Designing a minibinder against a bacterial CMP/dCMP-type deaminase domain

The most distinctive residue at this site was a histidine on a β-strand, a polar ring beside an isoleucine and a hydrophobic stretch of helix. The target was a bacterial CMP/dCMP-type deaminase domain-containing protein, and the binder was a 63-residue helical miniprotein. All structures and binding outcomes here were computed, and none was checked by experiment.

Target: MISFDEMEQVAHQLISPTQLNKYIKYGHVGAVIQSKSGHIYTGINIDTACSMGFCAEHGAIAEMIKQGETRIIRMIAVNRHGNILPPCGRCREFISQIHPENIHAEVKVTQEKVLLLSELLPFDWKKQY

Starting binder: AAMTRKEFIAAINLYVYLTKLKKAGKKNPKQYRKAMAEFRAIIRRIRDPRQRRFLLAFLRRLA

Predicted structure:
Amino acid sequence: MISFDEMEQVAHQLISPTQLNKYIKYGHVGAVIQSKSGHIYTGINIDTACSMGFCAEHGAIAEMIKQGETRIIRMIAVNRHGNILPPCGRCREFISQIHPENIHAEVKVTQEKVLLLSELLPFDWKKQY
Amino acid sequence: AAMTRKEFIAAINLYVYLTKLKKAGKKNPKQYRKAMAEFRAIIRRIRDPRQRRFLLAFLRRLA
């Protein structure tokens, strides 16, 4: 298990802003997730014309699932300006659907604050389903 | 010259493994020594001084 400070430092190393072509930009946000086994998965954002982009968290999660893991215990994302970014609403929902225990994942949302994913989805429609 | 992203992530996960072995104490001394030697070998292969300093800082946290 590594600390949120160490995860944040790793996330900063992922930032490499790149204009691939007139349609595609990537590498402005870096995300780090730690699975229940303690393994680290990482991702970067891809921004596109026509709004087909992917959050940095999507790439990290895709690799985690590819490696056969579904449980997240900690996650953080940072932008090129050094700010911690909470996950977008799509990522919050996505992670919650992967495994029911992921609502207990710790998410760093500011420099000072860590919340559980359940606190970021307080009226979870899936509880009524 | 510069470490590939794949090699960088492998180094980070090797660091995570070393922290697990250190937390377990002296239960796995051969595994710790082997993993530490591998981590140091990665650091020695780095030509970029910024990448080298980053991983050296992580290495120092294991001390």

The binder's first helix lay against the target's H39, I40 and T42 on the strands, and reached across to I2, E6, V10 and Q13. Its third helix contacted target residues D5, E6, Q9, V10 and Q13. Each round mutated the best binder so far, the incumbent, and was judged against it.

Round 1. Taken as a pair, I9L/Y15M appeared to strongly disfavor predicted binding. In the binder's first helix, I9 had packed on target T42, while Y15 had rested on target I2 and E6 and hydrogen-bonded to E6. The variant could not be placed reliably. Methionine lacks tyrosine's ring and hydroxyl, a plausible cost, but leucine's different branching may also have mattered.

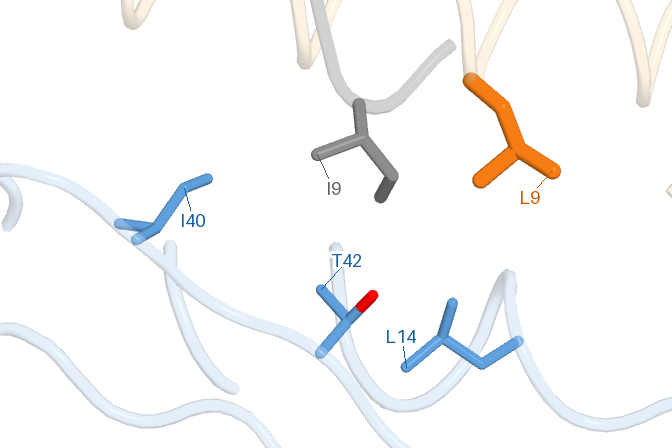
I9L near target L14, I40 and T42, with the old side chain gray, the new one orange and the target's residues blue. These views use one predicted model apiece and draw its polar contacts as dashes; the description keeps to bonds found in a majority of the models.

Round 2. When introduced into this binder, N13F severely impaired modelled binding. N13, on the first helix, had packed against target H39 and I40 and hydrogen-bonded to both H39 and the I40 backbone. Phenylalanine has no side-chain donor or acceptor, which probably explains why no convincing complex emerged.

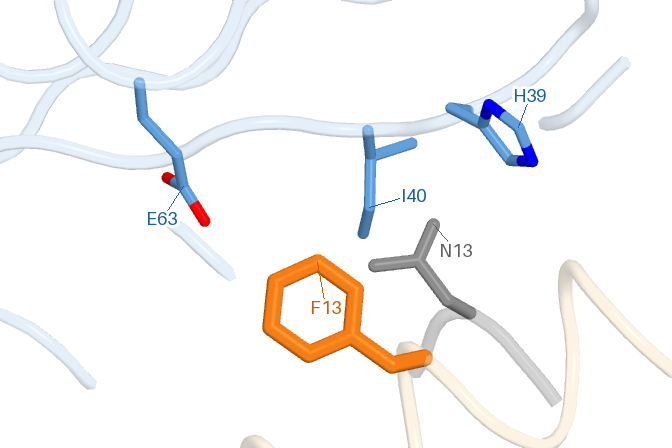
N13F beside target H39, I40 and E63.

Round 3. I'd call N13R/T19F a heavy loser for predicted binding. The docking became uncertain. Arginine can donate hydrogen bonds, but was probably too long to reproduce those of binder N13. T19, farther along the same helix, had only grazed target M1 and I2, and a large ring there could have added to the trouble.

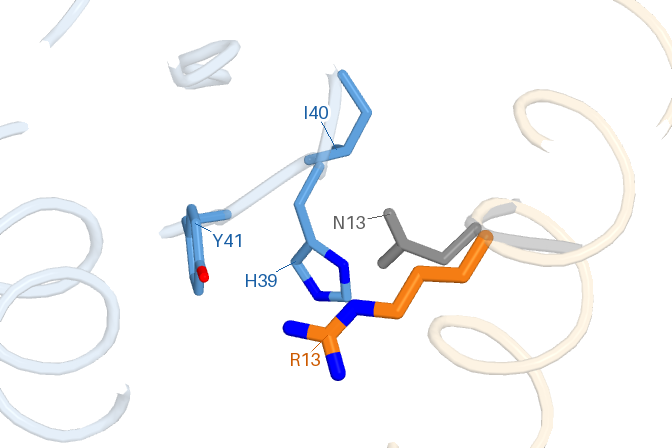
N13R, overlaid on the earlier design's pose, with target H39, I40 and Y41.

Round 4. The I12W variant was expected to lose much of its affinity. Binder I12 had sat against target V10 and I40, bridging the target's helix and strand. With tryptophan the model found no dependable arrangement. I suspect the indole was too bulky for that space, however well its hydrophobicity suited the neighbors.

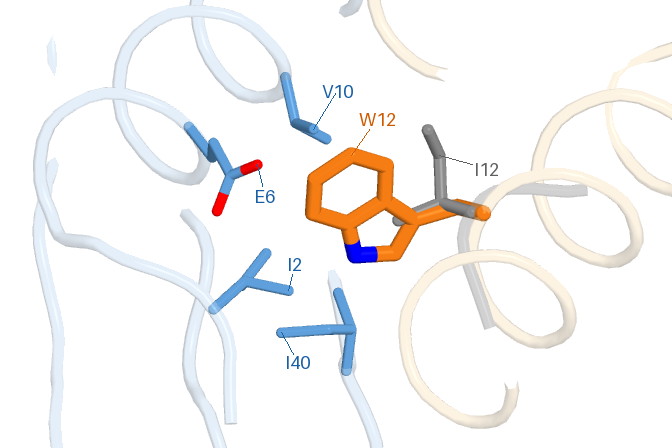
I12W, superimposed on the earlier pose, among target I2, E6, V10 and I40.

Round 5. Relative to the incumbent, V16E/F54V seemed to strongly disfavor complex formation in the model. Binder V16 had touched target I2, and F54, on the third helix, had covered target Q9, V10 and Q13. No reliable pose remained. A carboxylate against isoleucine is a poor match, and valine has less reach than phenylalanine, so either could have been responsible.

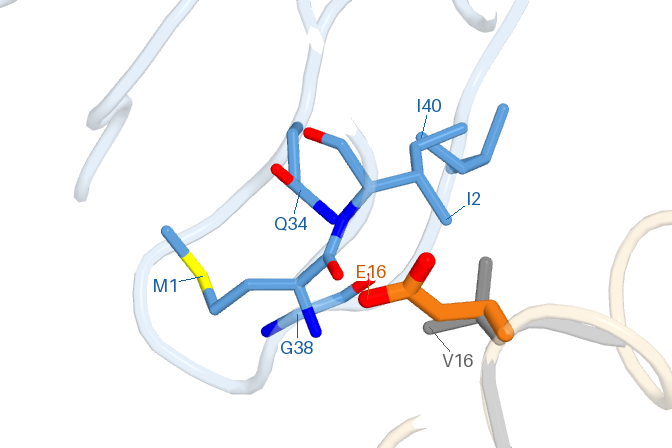
V16E, placed on the earlier pose, with target M1, I2, Q34, G38 and I40.

Round 6. Taken on its own, N13Q appeared to disfavor predicted binding. Glutamine kept the amide of binder N13 and added just one methylene, yet the binder's position became uncertain. That suggested the bonds to target H39 and the I40 backbone depended on reach as well as chemistry.

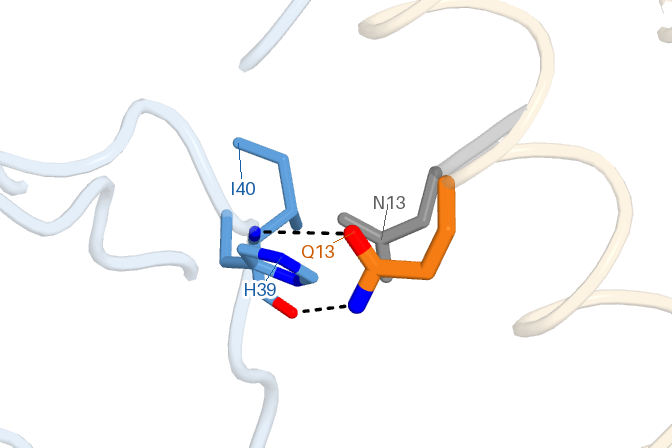
N13Q next to target H39 and I40.

Round 7. Introduced together, I9Q/F54S badly impaired computed binding. The binder traded hydrophobic side chains for polar ones against target T42 and over target Q9, V10 and Q13, and no trustworthy complex resulted. Losing nonpolar surface on both contacting helices was a likely cause.

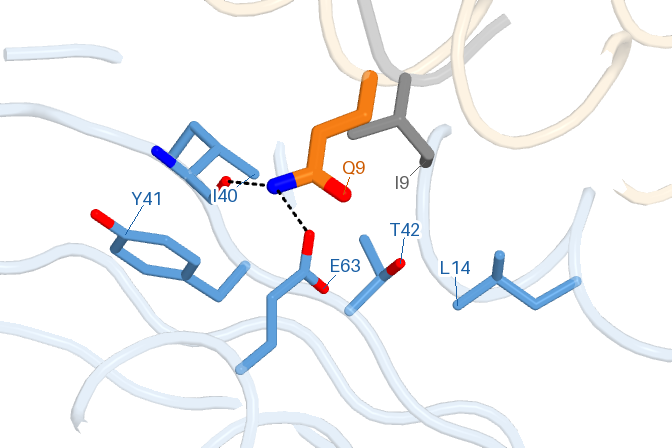
I9Q near target L14, I40, Y41, T42 and E63.

Round 8. I'd rate I12G/N13M a major loser for modelled binding. Glycine removed the side chain that had met target V10 and I40, and it also tends to destabilize helices. Methionine could not replace the amide's hydrogen bonds to the target strand. The pose was unresolved, and the blame could not be divided.

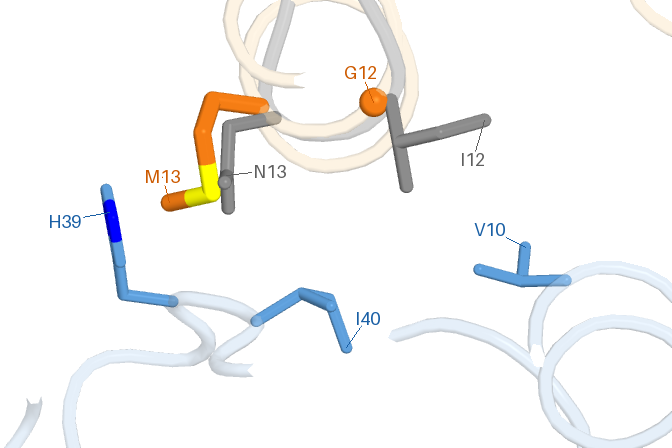
N13M and I12G, overlaid on the earlier pose, with target V10, H39 and I40.

Round 9. The N13F/R61H variant was predicted to lose a great deal of affinity. Binder R61, near the end of the third helix, had formed salt bridges with target D5 and E6, which a shorter, mostly neutral histidine would struggle to keep. There was no credible docking, but N13F alone had already done that, so little could be learned about R61H.

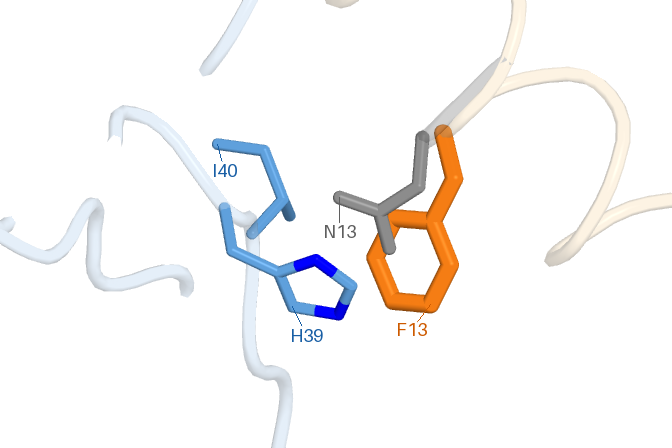
N13F, set onto the earlier pose, facing target H39 and I40.

Round 10. Compared with the incumbent, I9M/F54H seemed to weigh heavily against the predicted complex. Methionine replaced a compact, branched contact on target T42 with a flexible one, and histidine put a more polar ring by target V10. Either might have loosened the packing, but the model gave no firm pose to inspect.

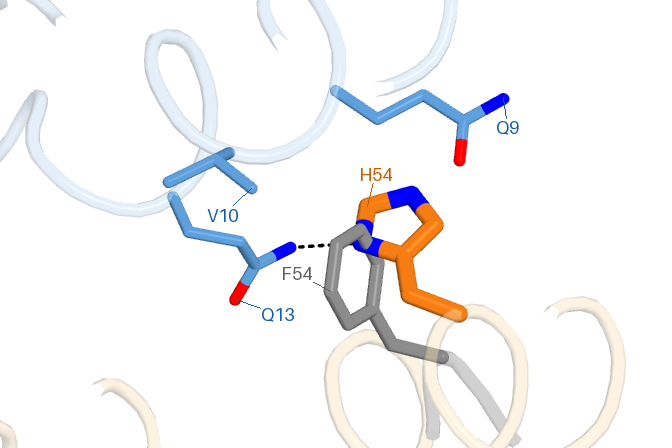
F54H beside target Q9, V10 and Q13.

Round 11. Taken together, N13Y/R61Y appeared very unfavorable for computed binding. Again the binder had no well-defined placement. Tyrosine's hydroxyl at position 13 probably lay too far out to mimic the amide, and tyrosine at 61 offered no positive charge to target D5 and E6.

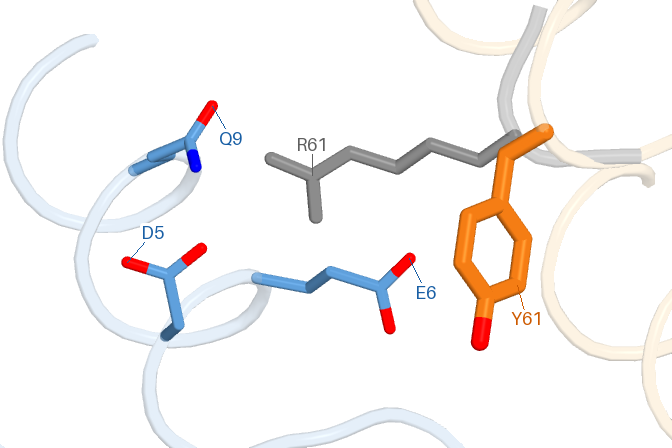
R61Y, superimposed on the earlier pose, near target D5, E6 and Q9.

Round 12. When introduced into this binder, F54L improved predicted binding, and it became the incumbent. Leucine packed on the same target residues, Q9, V10 and Q13, and binder Q51 gained a contact with target Q13. The aromatic ring was evidently dispensable. A somewhat smaller hydrophobe may have let the third helix settle more snugly.

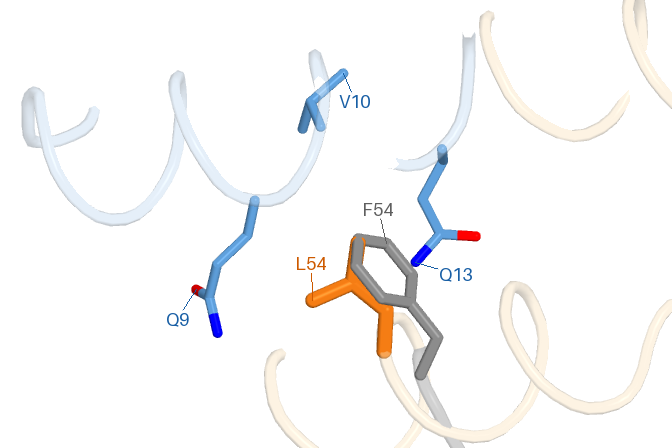
F54L against target Q9, V10 and Q13.

Round 13. I'd call Y15N/T19M, built on F54L, a big loser for predicted binding. The complex could no longer be modelled with confidence. Asparagine was probably too short to match binder Y15's packing on target I2 and its bond to E6. T19 had only brushed target M1, so I suspect the tyrosine, although neither mutation was tested alone.

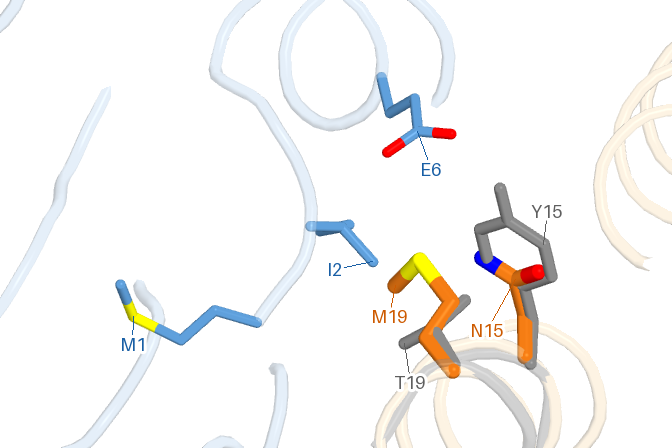
Y15N and T19M, placed on the earlier pose, with target M1, I2 and E6.

Round 14. The R5K/R50K variant was expected to keep roughly the incumbent's affinity, and was not adopted. On the first helix, R5 had skimmed target L14, S16 and I44, whereas lysine held no lasting contact. On the third, R50 had grazed target H12 and Q13, and lysine grazed only Q13. Such marginal contacts apparently mattered little, at least with the charges preserved.

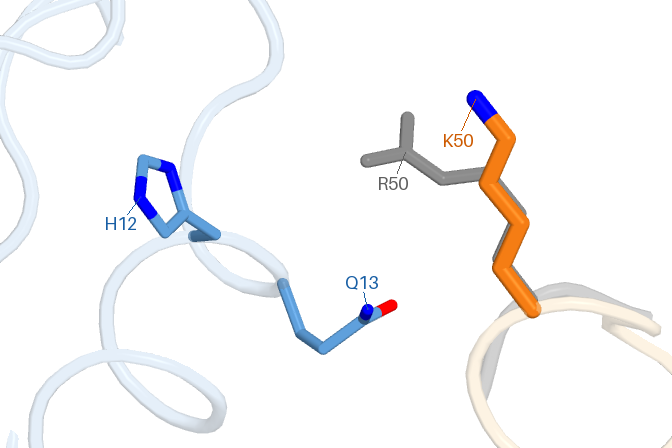
R50K near target H12 and Q13.

Round 15. Relative to the incumbent, I12V/K20D seemed to favor complex formation in the model, and both mutations were carried forward. Valine kept the packing on target V10 and I40 with one carbon fewer. Binder K20, on the first helix, had made no stable target contact, whereas aspartate hydrogen-bonded to the backbone of target M1. That bond was an appealing explanation, but a better fit from valine could also have contributed.

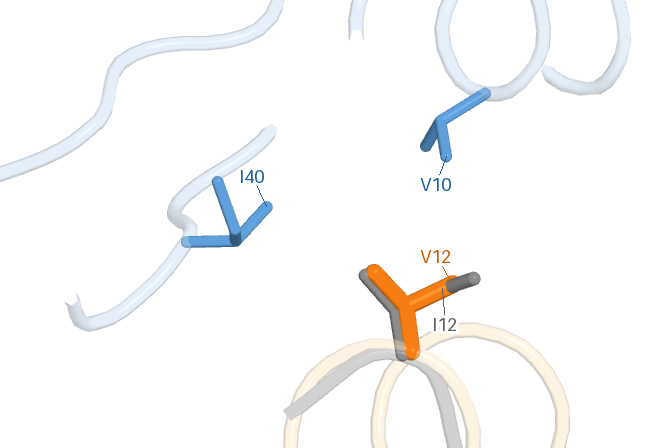
I12V against target V10 and I40.

Round 16. On its own, N13S appeared to disfavor predicted binding. The binder's serine made no persistent target contact, leaving target H39 and the I40 backbone without the bonds asparagine had supplied. It was presumably too short, so neither shrinking nor lengthening this side chain had helped.

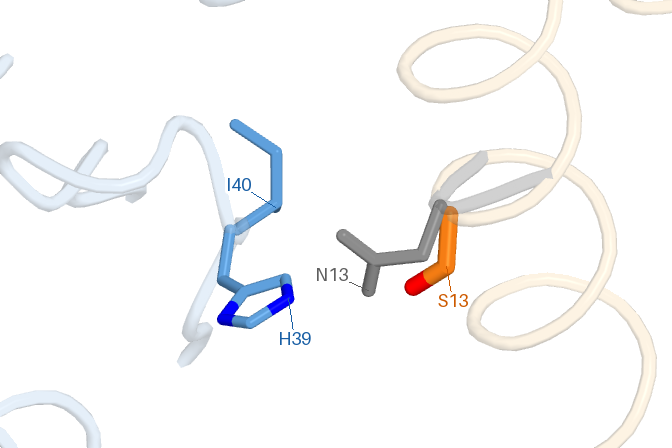
N13S opposite target H39 and I40.

Round 17. Introduced together, R5N/R50G improved modelled binding and gave a new incumbent. Binder N5 only brushed target L14, and G50, like the arginine before it, only grazed target Q13. Nearby, the backbone of binder Q51 gained a hydrogen bond to target Q13, while L54 stopped packing on that residue. Removing the arginines may have allowed a small adjustment, though their own contacts did not explain the gain.

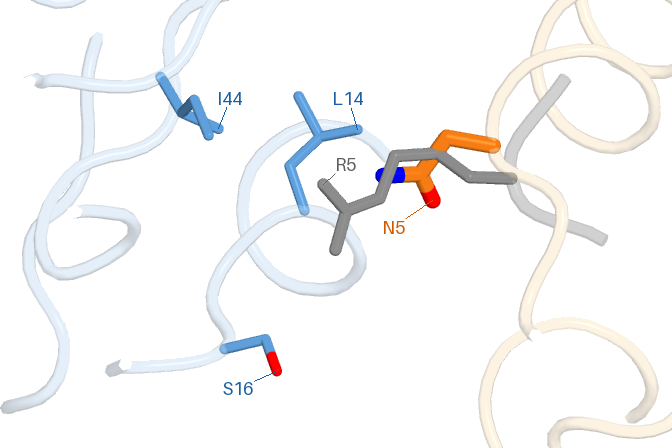
R5N near target L14, S16 and I44.

Round 18. I'd call N5D/L54R a loser for predicted binding, so the incumbent stayed. Binder D5 grazed target L14 just as asparagine had. R54 hydrogen-bonded to target Q9 and packed on Q9 and Q13, but gave up leucine's contact with V10. Binder R61 gained packing on target E6, while Q51 lost its packing on Q13. The new contacts probably did not repay the lost hydrophobic one, although the added negative charge at position 5 could also have hurt.

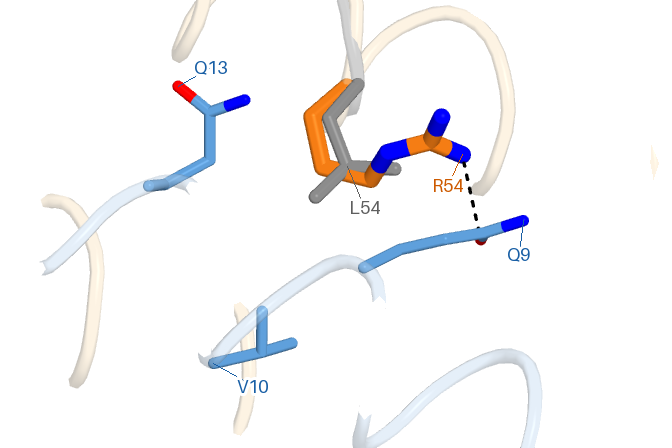
L54R beside target Q9, V10 and Q13.

The best design overall came from round 17 and carried R5N/I12V/K20D/R50G/F54L. Its predicted binding was far better than the starting binder's, and its interface was modelled with confidence.

Final binder: AAMTNKEFIAAVNLYVYLTDLKKAGKKNPKQYRKAMAEFRAIIRRIRDPGQRRLLLAFLRRLA

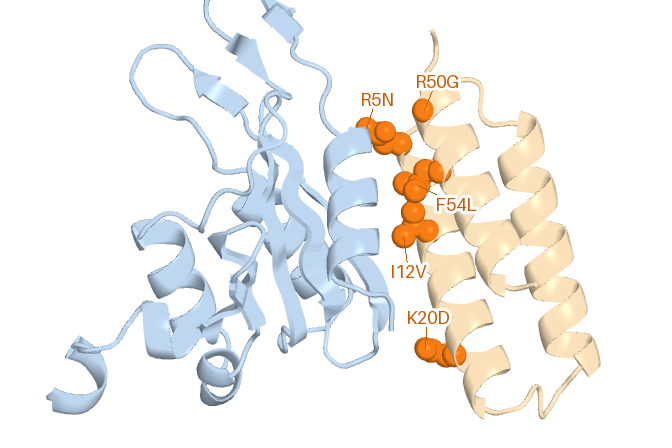
The final complex, with the target pale blue, the binder pale orange and side chains that differ from the start shown as orange spheres.

For this target, the predictions most clearly favored asparagine at binder position 13, bonding to target H39 and the I40 backbone. Every variant that replaced it fared worse, including single changes to glutamine, serine and phenylalanine. They also favored modest aliphatic side chains around target V10: valine or isoleucine at binder position 12 and leucine at 54. Tryptophan at 12 was strongly disfavored. Valine or polar residues at 54 appeared only in losing pairs, so that warning was less certain.

The favored design also kept binder I9 on target T42, V16 on target I2, Y15 on target I2 and E6, and R61 in a salt bridge with E6, though none was mutated alone. Binder F8 and F58, never varied, both packed on target V10. At the edges, the predictions favored an aspartate at binder position 20 reaching the target's M1 backbone, and smaller, uncharged residues at 5 and 50, with Q51 meeting target Q13. Those preferences also came from paired mutations, so I would hold them more loosely.